Mutating a minibinder against a HIRAN domain-containing protein

The target was a HIRAN domain-containing protein from a Candidatus Lokiarchaeota archaeon, possibly one domain of a longer chain.

Target sequence: MGSHNKGLLDVNEVYHTQIVGIYYTGNGYYIKGLPKKSQLDLVPEPENKYDDHAVKVMHEGKKLGYIPKGENRRIFKTIRESKVDVMCLLGKYRPSSSGSKYSSSDSFSPERADITIHTYTSKVEWRPVDFVPEDGMAF

The binder was a helical miniprotein of 91 residues.

Starting sequence: DRRMREVILALFHDPDDDPDDSIAAILRYAAKLSFEEKKRLFREMGRVIAELKEEIRRLGKRAGKLRKILRSMERGRRRVREVVREEKRRR

Predicted structure:
Amino acid sequence: MGSHNKGLLDVNEVYHTQIVGIYYTGNGYYIKGLPKKSQLDLVPEPENKYDDHAVKVMHEGKKLGYIPKGENRRIFKTIRESKVDVMCLLGKYRPSSSGSKYSSSDSFSPERADITIHTYTSKVEWRPVDFVPEDGMAF
Amino acid sequence: DRRMREVILALFHDPDDDPDDSIAAILRYAAKLSFEEKKRLFREMGRVIAELKEEIRRLGKRAGKLRKILRSMERGRRRVREVVREEKRRR
């Protein structure tokens, strides 16, 4: 289940969720090899016959999976209908549970990957500093 | 640059993250930038740092005021305890 909170700097909201459907893409190993905080692409898929609010998660042209159906409506609308900037960052990759090649587990959990979705509004910005300290400008 | 600012804030937003992950991420972002864009990124990080320092200062000032109030209130409560104890002795 995703969660939503204010970012530390109070200029953004951060939504914690996961990539689902990874196994159908065949790209689980690609995701496992990506560094944490890799920037991912969120791509609305309104032509999806079974979910007209589907949001694909992509990286450099590779399909990684989807935002969970129960969580995608707001994200879909934010991307499609809003002028607010959105950024998606990769978190922890979670392999399938139980690890056994030959058995189903009673607690089977399909592979997933944690992500954070950052939304920025022009309405909630820090007050600009009137000056930049000299060491902030120096190389 | 609004986009650079957003990248900085997203990569460094969580105090519980391993800072090495955040640093590696900003360096990967920078590697895709021209030399002039790298200089702009450096300057924008300086702006965000300055803004964070100012926010920390404001919060510290407020915390200092609250600590003064707390100290006074604790002293006052000790004095009330003395009153209650004195009245209890007289009963």

The site on the target included a strand surface around M87, H118 and Y120, the loop from P35 to K37, a helix bearing L9 and V11, and the tail ending at F139. All structures and binding effects here came from computation, and none was tested by experiment. Each design was compared with the reference, meaning the best design so far, initially the starting sequence. Mutations always refer to the binder.

Versus the reference, S22R + E51V was predicted to bind about equally well. In helix 2, the binder's S22 had rested against target K37, whereas arginine found no stable partner. In helix 3, valine at 51 exchanged target V129 for L9 and W126. New contacts with W126 may have offset the loss of backbone hydrogen bonds to target Y120 and K37. The reference was unchanged.

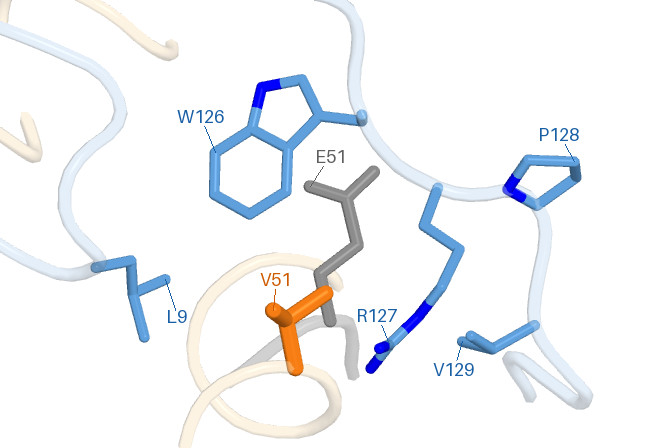
E51V near target L9, W126 and V129, with the old side chain gray, the new one orange and target residues blue. Only one of the repeated predictions is pictured each time, with dashes for its possible hydrogen bonds; some don't hold up in repeat predictions, and the text doesn't count them.

The binder with R3E + K39L was expected to bind less avidly than the reference. Its R3, in helix 1, had only grazed target Q39, V86 and M87, while K39, in helix 3, had lain against target F139. The variant could not be placed reliably, so neither the charge reversal nor the loss of lysine could be singled out.

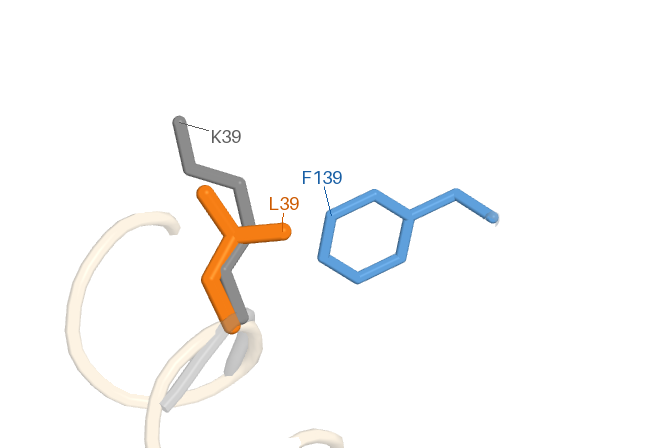
K39L beside target F139, with the variant laid onto the earlier pose.

With R28A + L52M, the modelled binder appeared to bind less tightly. Its R28, in helix 2, had leaned on target P35 and hydrogen-bonded to the K36 backbone, which alanine's side chain cannot do. L52, in helix 3, had touched target L9. No dependable complex emerged to separate the two effects.

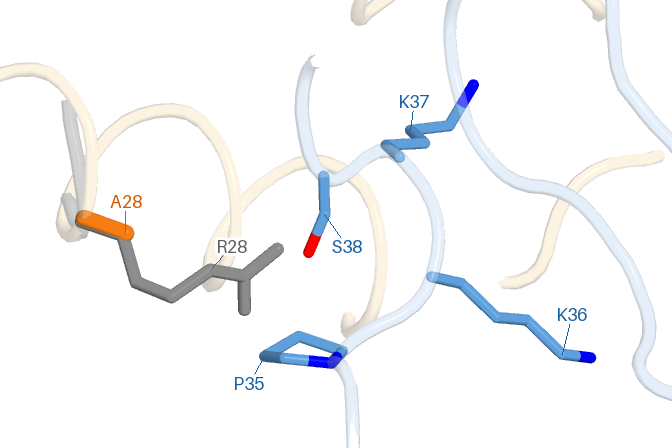
R28A beside target P35, K36, K37 and S38.

Our model estimated that R2N + H13D diminished binding. In helix 1, the binder's R2 had merely brushed target D85 and S122, but H13 had sat against target V14 and H118. The new binding mode was uncertain. Replacing a ring with a short, charged side chain next to a valine was a plausible cost.

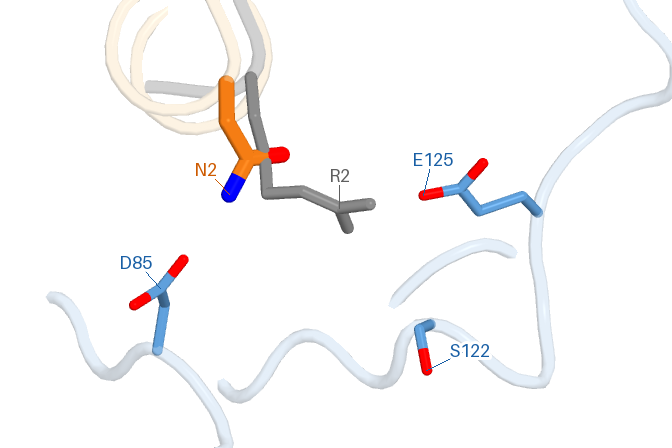
R2N near target D85, S122 and E125, with the variant laid onto the earlier pose.

Versus the reference, E6D + A25L was predicted to bind worse, and its placement was unclear. In helix 1, the binder's E6 had contacted target Y120 and D85, despite sharing the latter's negative charge. Aspartate kept that charge with less reach. In helix 2, A25 had sat against target K37, where leucine may have been too large.

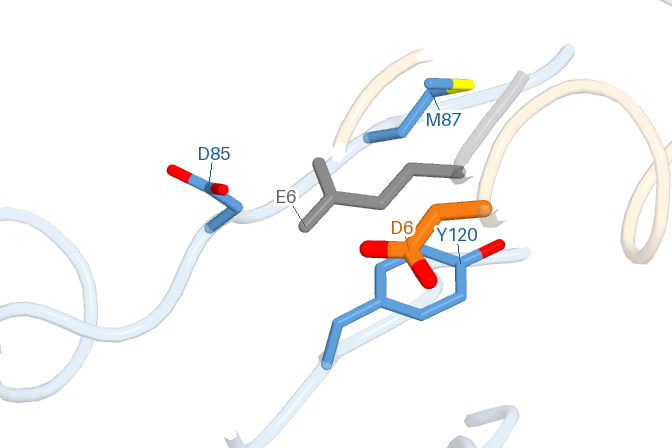
E6D near target D85, M87 and Y120, with the variant laid onto the earlier pose.

The binder with L11Y was expected to bind less avidly than the reference. Its L11, in helix 1, had nestled against target K37 and L89 and made a backbone hydrogen bond to K37. Tyrosine gave no trustworthy arrangement, perhaps because its long, rigid ring did not fit a space suited to leucine.

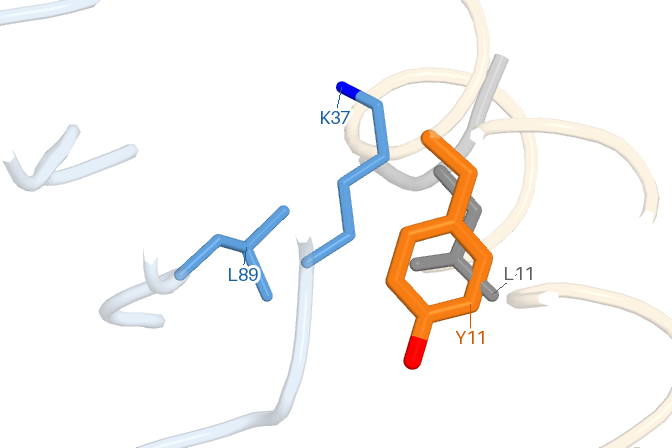
L11Y beside target K37 and L89.

With R2N + E51D, the modelled binder appeared to bind about as tightly as the reference, which was retained. Asparagine at 2 only skimmed target W126, and aspartate at 51 gave up target V129 for a faint touch on L9. Since R2N was tolerated here, H13D became the likelier cause of the earlier loss.

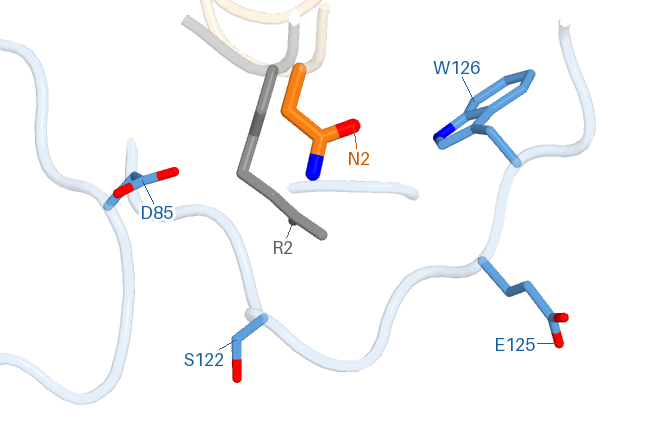
R2N near target D85, S122, E125 and W126.

Our model estimated that A25M + K39V diminished binding, and it found no convincing complex. Methionine added bulk where the binder's A25 met target K37, and valine shortened the side chain that had reached target F139. Both positions had now been changed twice in weaker designs, but never alone.

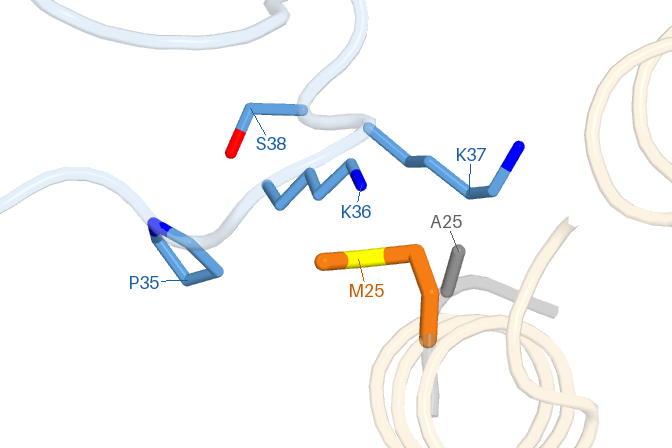
A25M beside the target loop from P35 to S38.

Versus the reference, R28I was predicted to bind worse, with no well-defined position on the target. Isoleucine could in principle cover target P35, but its side chain cannot donate a hydrogen bond to the K36 backbone. This single mutation suggested that the loop needed more than a nonpolar neighbour.

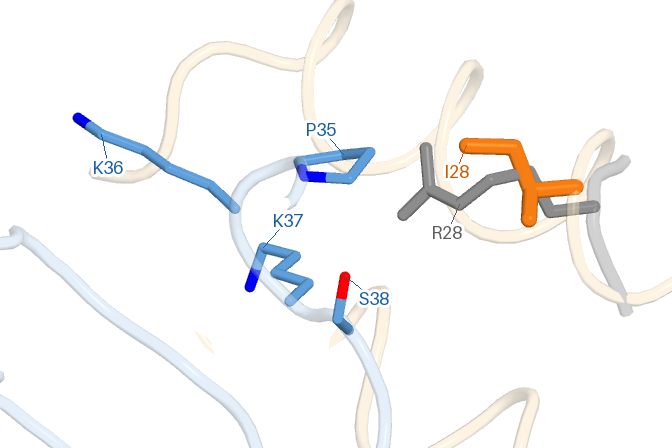
R28I beside target P35, K36, K37 and S38.

The binder with R28Q + E51R was expected to bind less avidly than the reference. Glutamine can donate hydrogen bonds, but it is shorter than the arginine that had reached the target's K36 backbone, and uncharged. E51R reversed a charge beside target V129. The complex was too uncertain to show what either did.

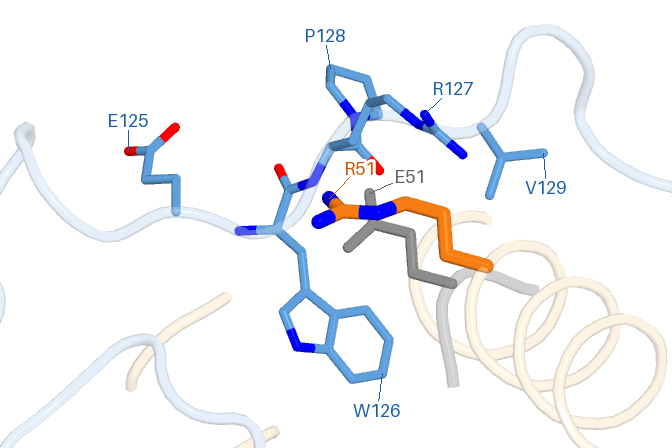
E51R near target W126 and V129, with the variant laid onto the earlier pose.

With R28K + L52Q, the modelled binder appeared to bind less tightly and had no settled orientation. Lysine kept the charge at 28 but lacked arginine's flat guanidinium group, while glutamine put a polar group against target L9. Every replacement of binder R28 had accompanied a loss, suggesting a need for arginine itself, although only R28I was tested alone.

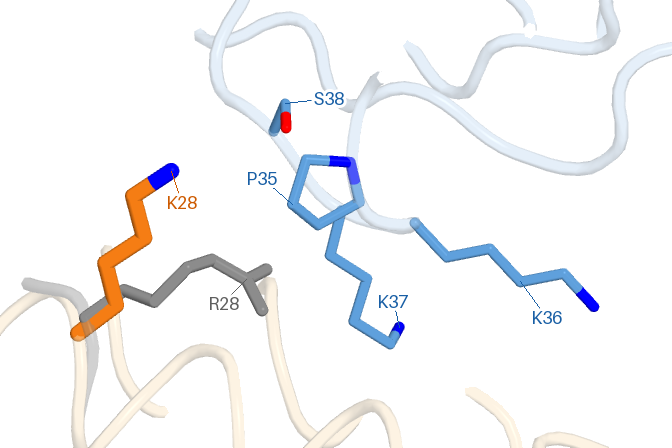
R28K beside the target loop from P35 to S38.

Our model estimated that R43N + E51R boosted binding. In helix 3, the binder's R43 had lain on target M137 and F139, whereas asparagine touched P133 and hydrogen-bonded to the E134 backbone. Arginine at 51 left target V129 for L9 and W126, and binder R5 and L9 also gained W126. Arginine often lies well against aromatic rings, though the credit could not be divided between the mutations. This design became the reference.

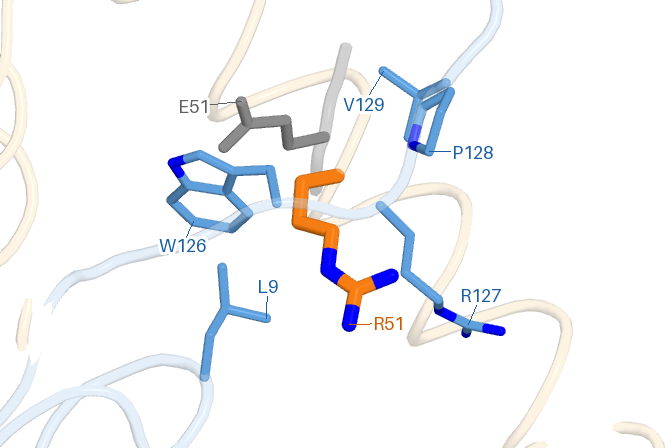
E51R near target L9, W126 and V129.

Versus the new reference, F42L was predicted to bind about equally well. In helix 3, phenylalanine had contacted target E134 and F139. Leucine met M137 instead, and binder N43 lost target P133. Apparently either hydrophobic side chain could serve against the tail. F42 was kept.

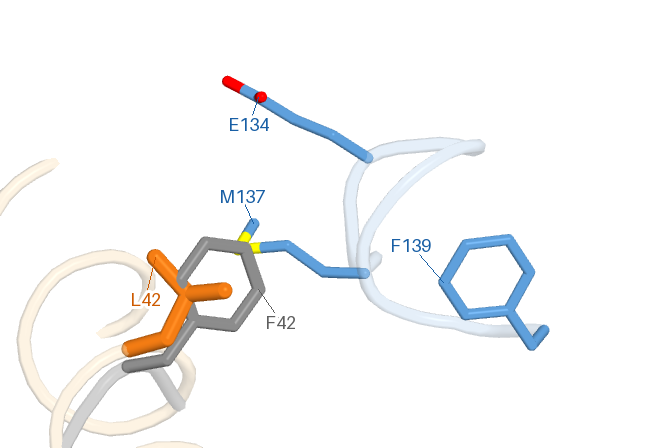
F42L near target E134, M137 and F139.

The binder with R5W + K39R was expected to bind far less avidly than the reference. Its R5, in helix 1, had rested on target W126, and K39 on target M137 and F139. Both replacements were bulkier, and tryptophan also removed a charge, but without a credible complex the size of the loss went unexplained.

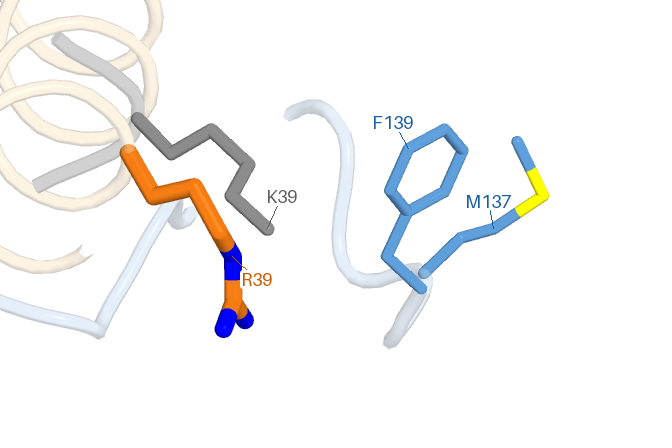
K39R beside target M137 and F139.

With L9I, the modelled binder appeared to bind about as tightly as the reference. At this helix 1 position, isoleucine kept leucine's contacts with target L8 and V11 but lost W126, while binder D21 gained target K37. The nonpolar patch seemed to accept either isomer, and the mutation was not carried forward.

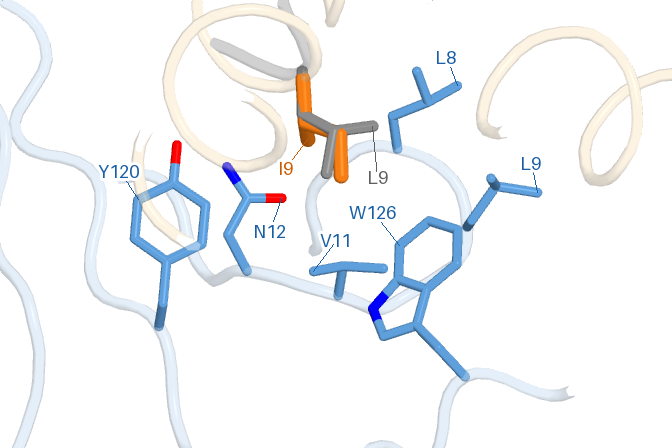
L9I near target L8, V11 and W126.

Our model estimated that E6F + L52I boosted binding. Phenylalanine at 6 removed the like charge beside target D85 and spread across D85, V86, M87, H118, T119 and Y120, although the backbone hydrogen bond from this position was gone. Binder R2 also gained target Y120, and A10 gained M87. Isoleucine at 52 simply kept the contact with target L9, making E6F the likelier contributor, though it was not isolated. Both mutations entered the reference.

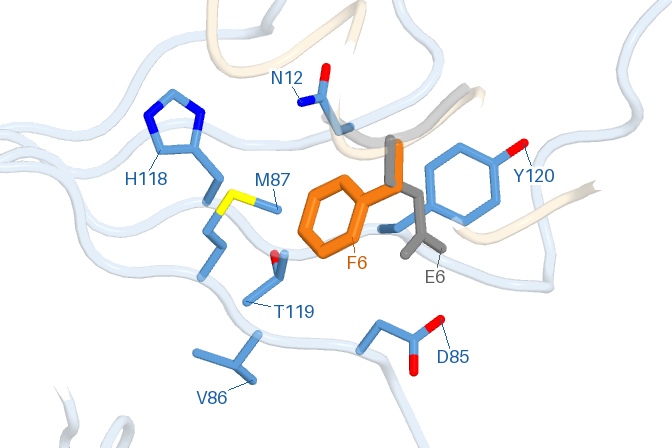
E6F against target D85, M87, H118 and Y120.

Versus that reference, F6Q + A10Q was predicted to bind worse. Glutamine at 6 hydrogen-bonded to target D85 but lost V86, H118 and T119. Its helix 1 neighbour at 10 kept target M87 and H118 and added L89, and both made backbone hydrogen bonds to Y120. However, binder R2 lost target Y120 and V7 lost M87. The added hydrogen bonds apparently did not repay the lost packing.

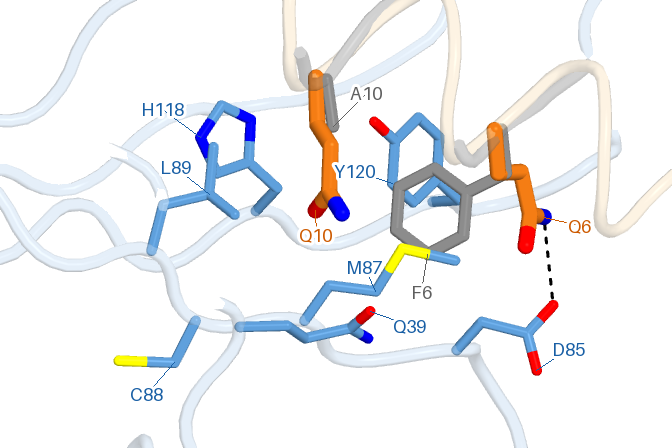
F6Q + A10Q near target D85, M87, L89, H118 and Y120.

The binder with I52M was expected to bind far more avidly than the reference, and it took over that role. Isoleucine had touched target L9, whereas the longer, flexible methionine reached L8. Binder F6 gained target N12, K88 in helix 4 hydrogen-bonded to the target's F139 backbone, and R47 lost target F131. The spread of these changes suggested a broader resettling of the interface. Methionine's earlier poor showing had come in another background, alongside R28A.

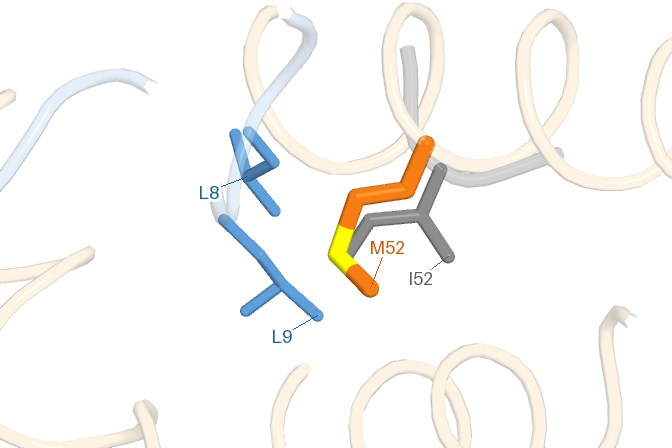
I52M beside target L8 and L9.

With D21A, the modelled binder appeared to bind about as tightly as the reference. Alanine in helix 2 still touched target K36. Binder D17 lost its salt bridge to target K37 and S22 lost its contact there, but D18 paired with target K36, R77 paired with E134, and H13 made a backbone hydrogen bond to K37. These exchanges seemed to balance, and D21 was kept.

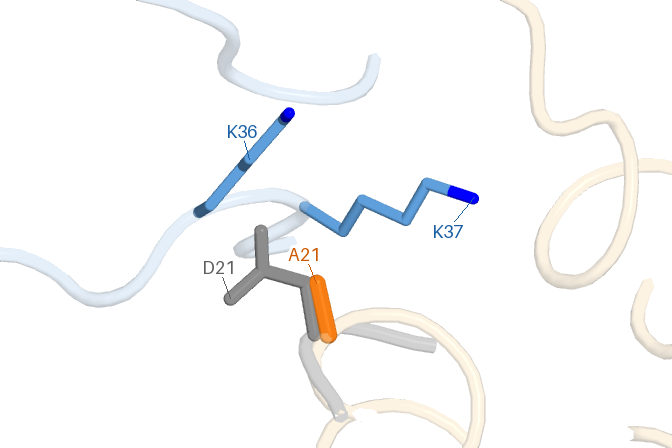
D21A beside target K36 and K37.

The best design overall carried E6F + R43N + E51R + L52M relative to the start. It was predicted to bind far better than the starting binder, with a confidently modelled interface.

Final sequence: DRRMRFVILALFHDPDDDPDDSIAAILRYAAKLSFEEKKRLFNEMGRVIARMKEEIRRLGKRAGKLRKILRSMERGRRRVREVVREEKRRR

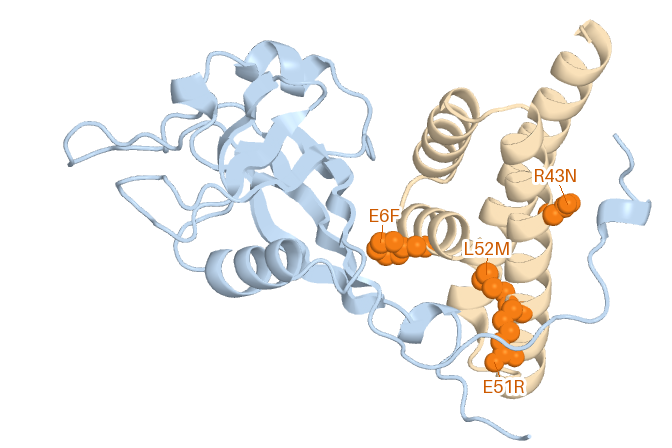
The final complex, with the target pale blue, the binder pale orange and side chains that differ from the start as orange spheres.

The predictions favored a binder that covered the target's nonpolar surfaces while holding its lysine loop. They pointed to phenylalanine at binder position 6 over target M87, H118 and Y120, methionine at 52 against target L8, and leucine or isoleucine at 9 against target L8 and V11. Arginines at 5 and 51 lay against target W126, although 51 also tolerated smaller residues. At the loop, the predictions favored arginine at binder position 28 for the target's K36 backbone and leucine at 11 against target K37 and L89. The target's M137 and F139 were covered by binder K39, F42 and helix 4, while N43 kept no steady contact in the final complex.

The clearest changes to avoid were tyrosine at binder position 11 and replacement of R28. Paired mutations argued more tentatively against an acid at 6 or 13, glutamines at 6 and 10, bulk at 25, tryptophan at 5 and replacement of K39. Positions 2, 21 and 42 accepted the substitutions tried in at least one design each, with little predicted change in binding.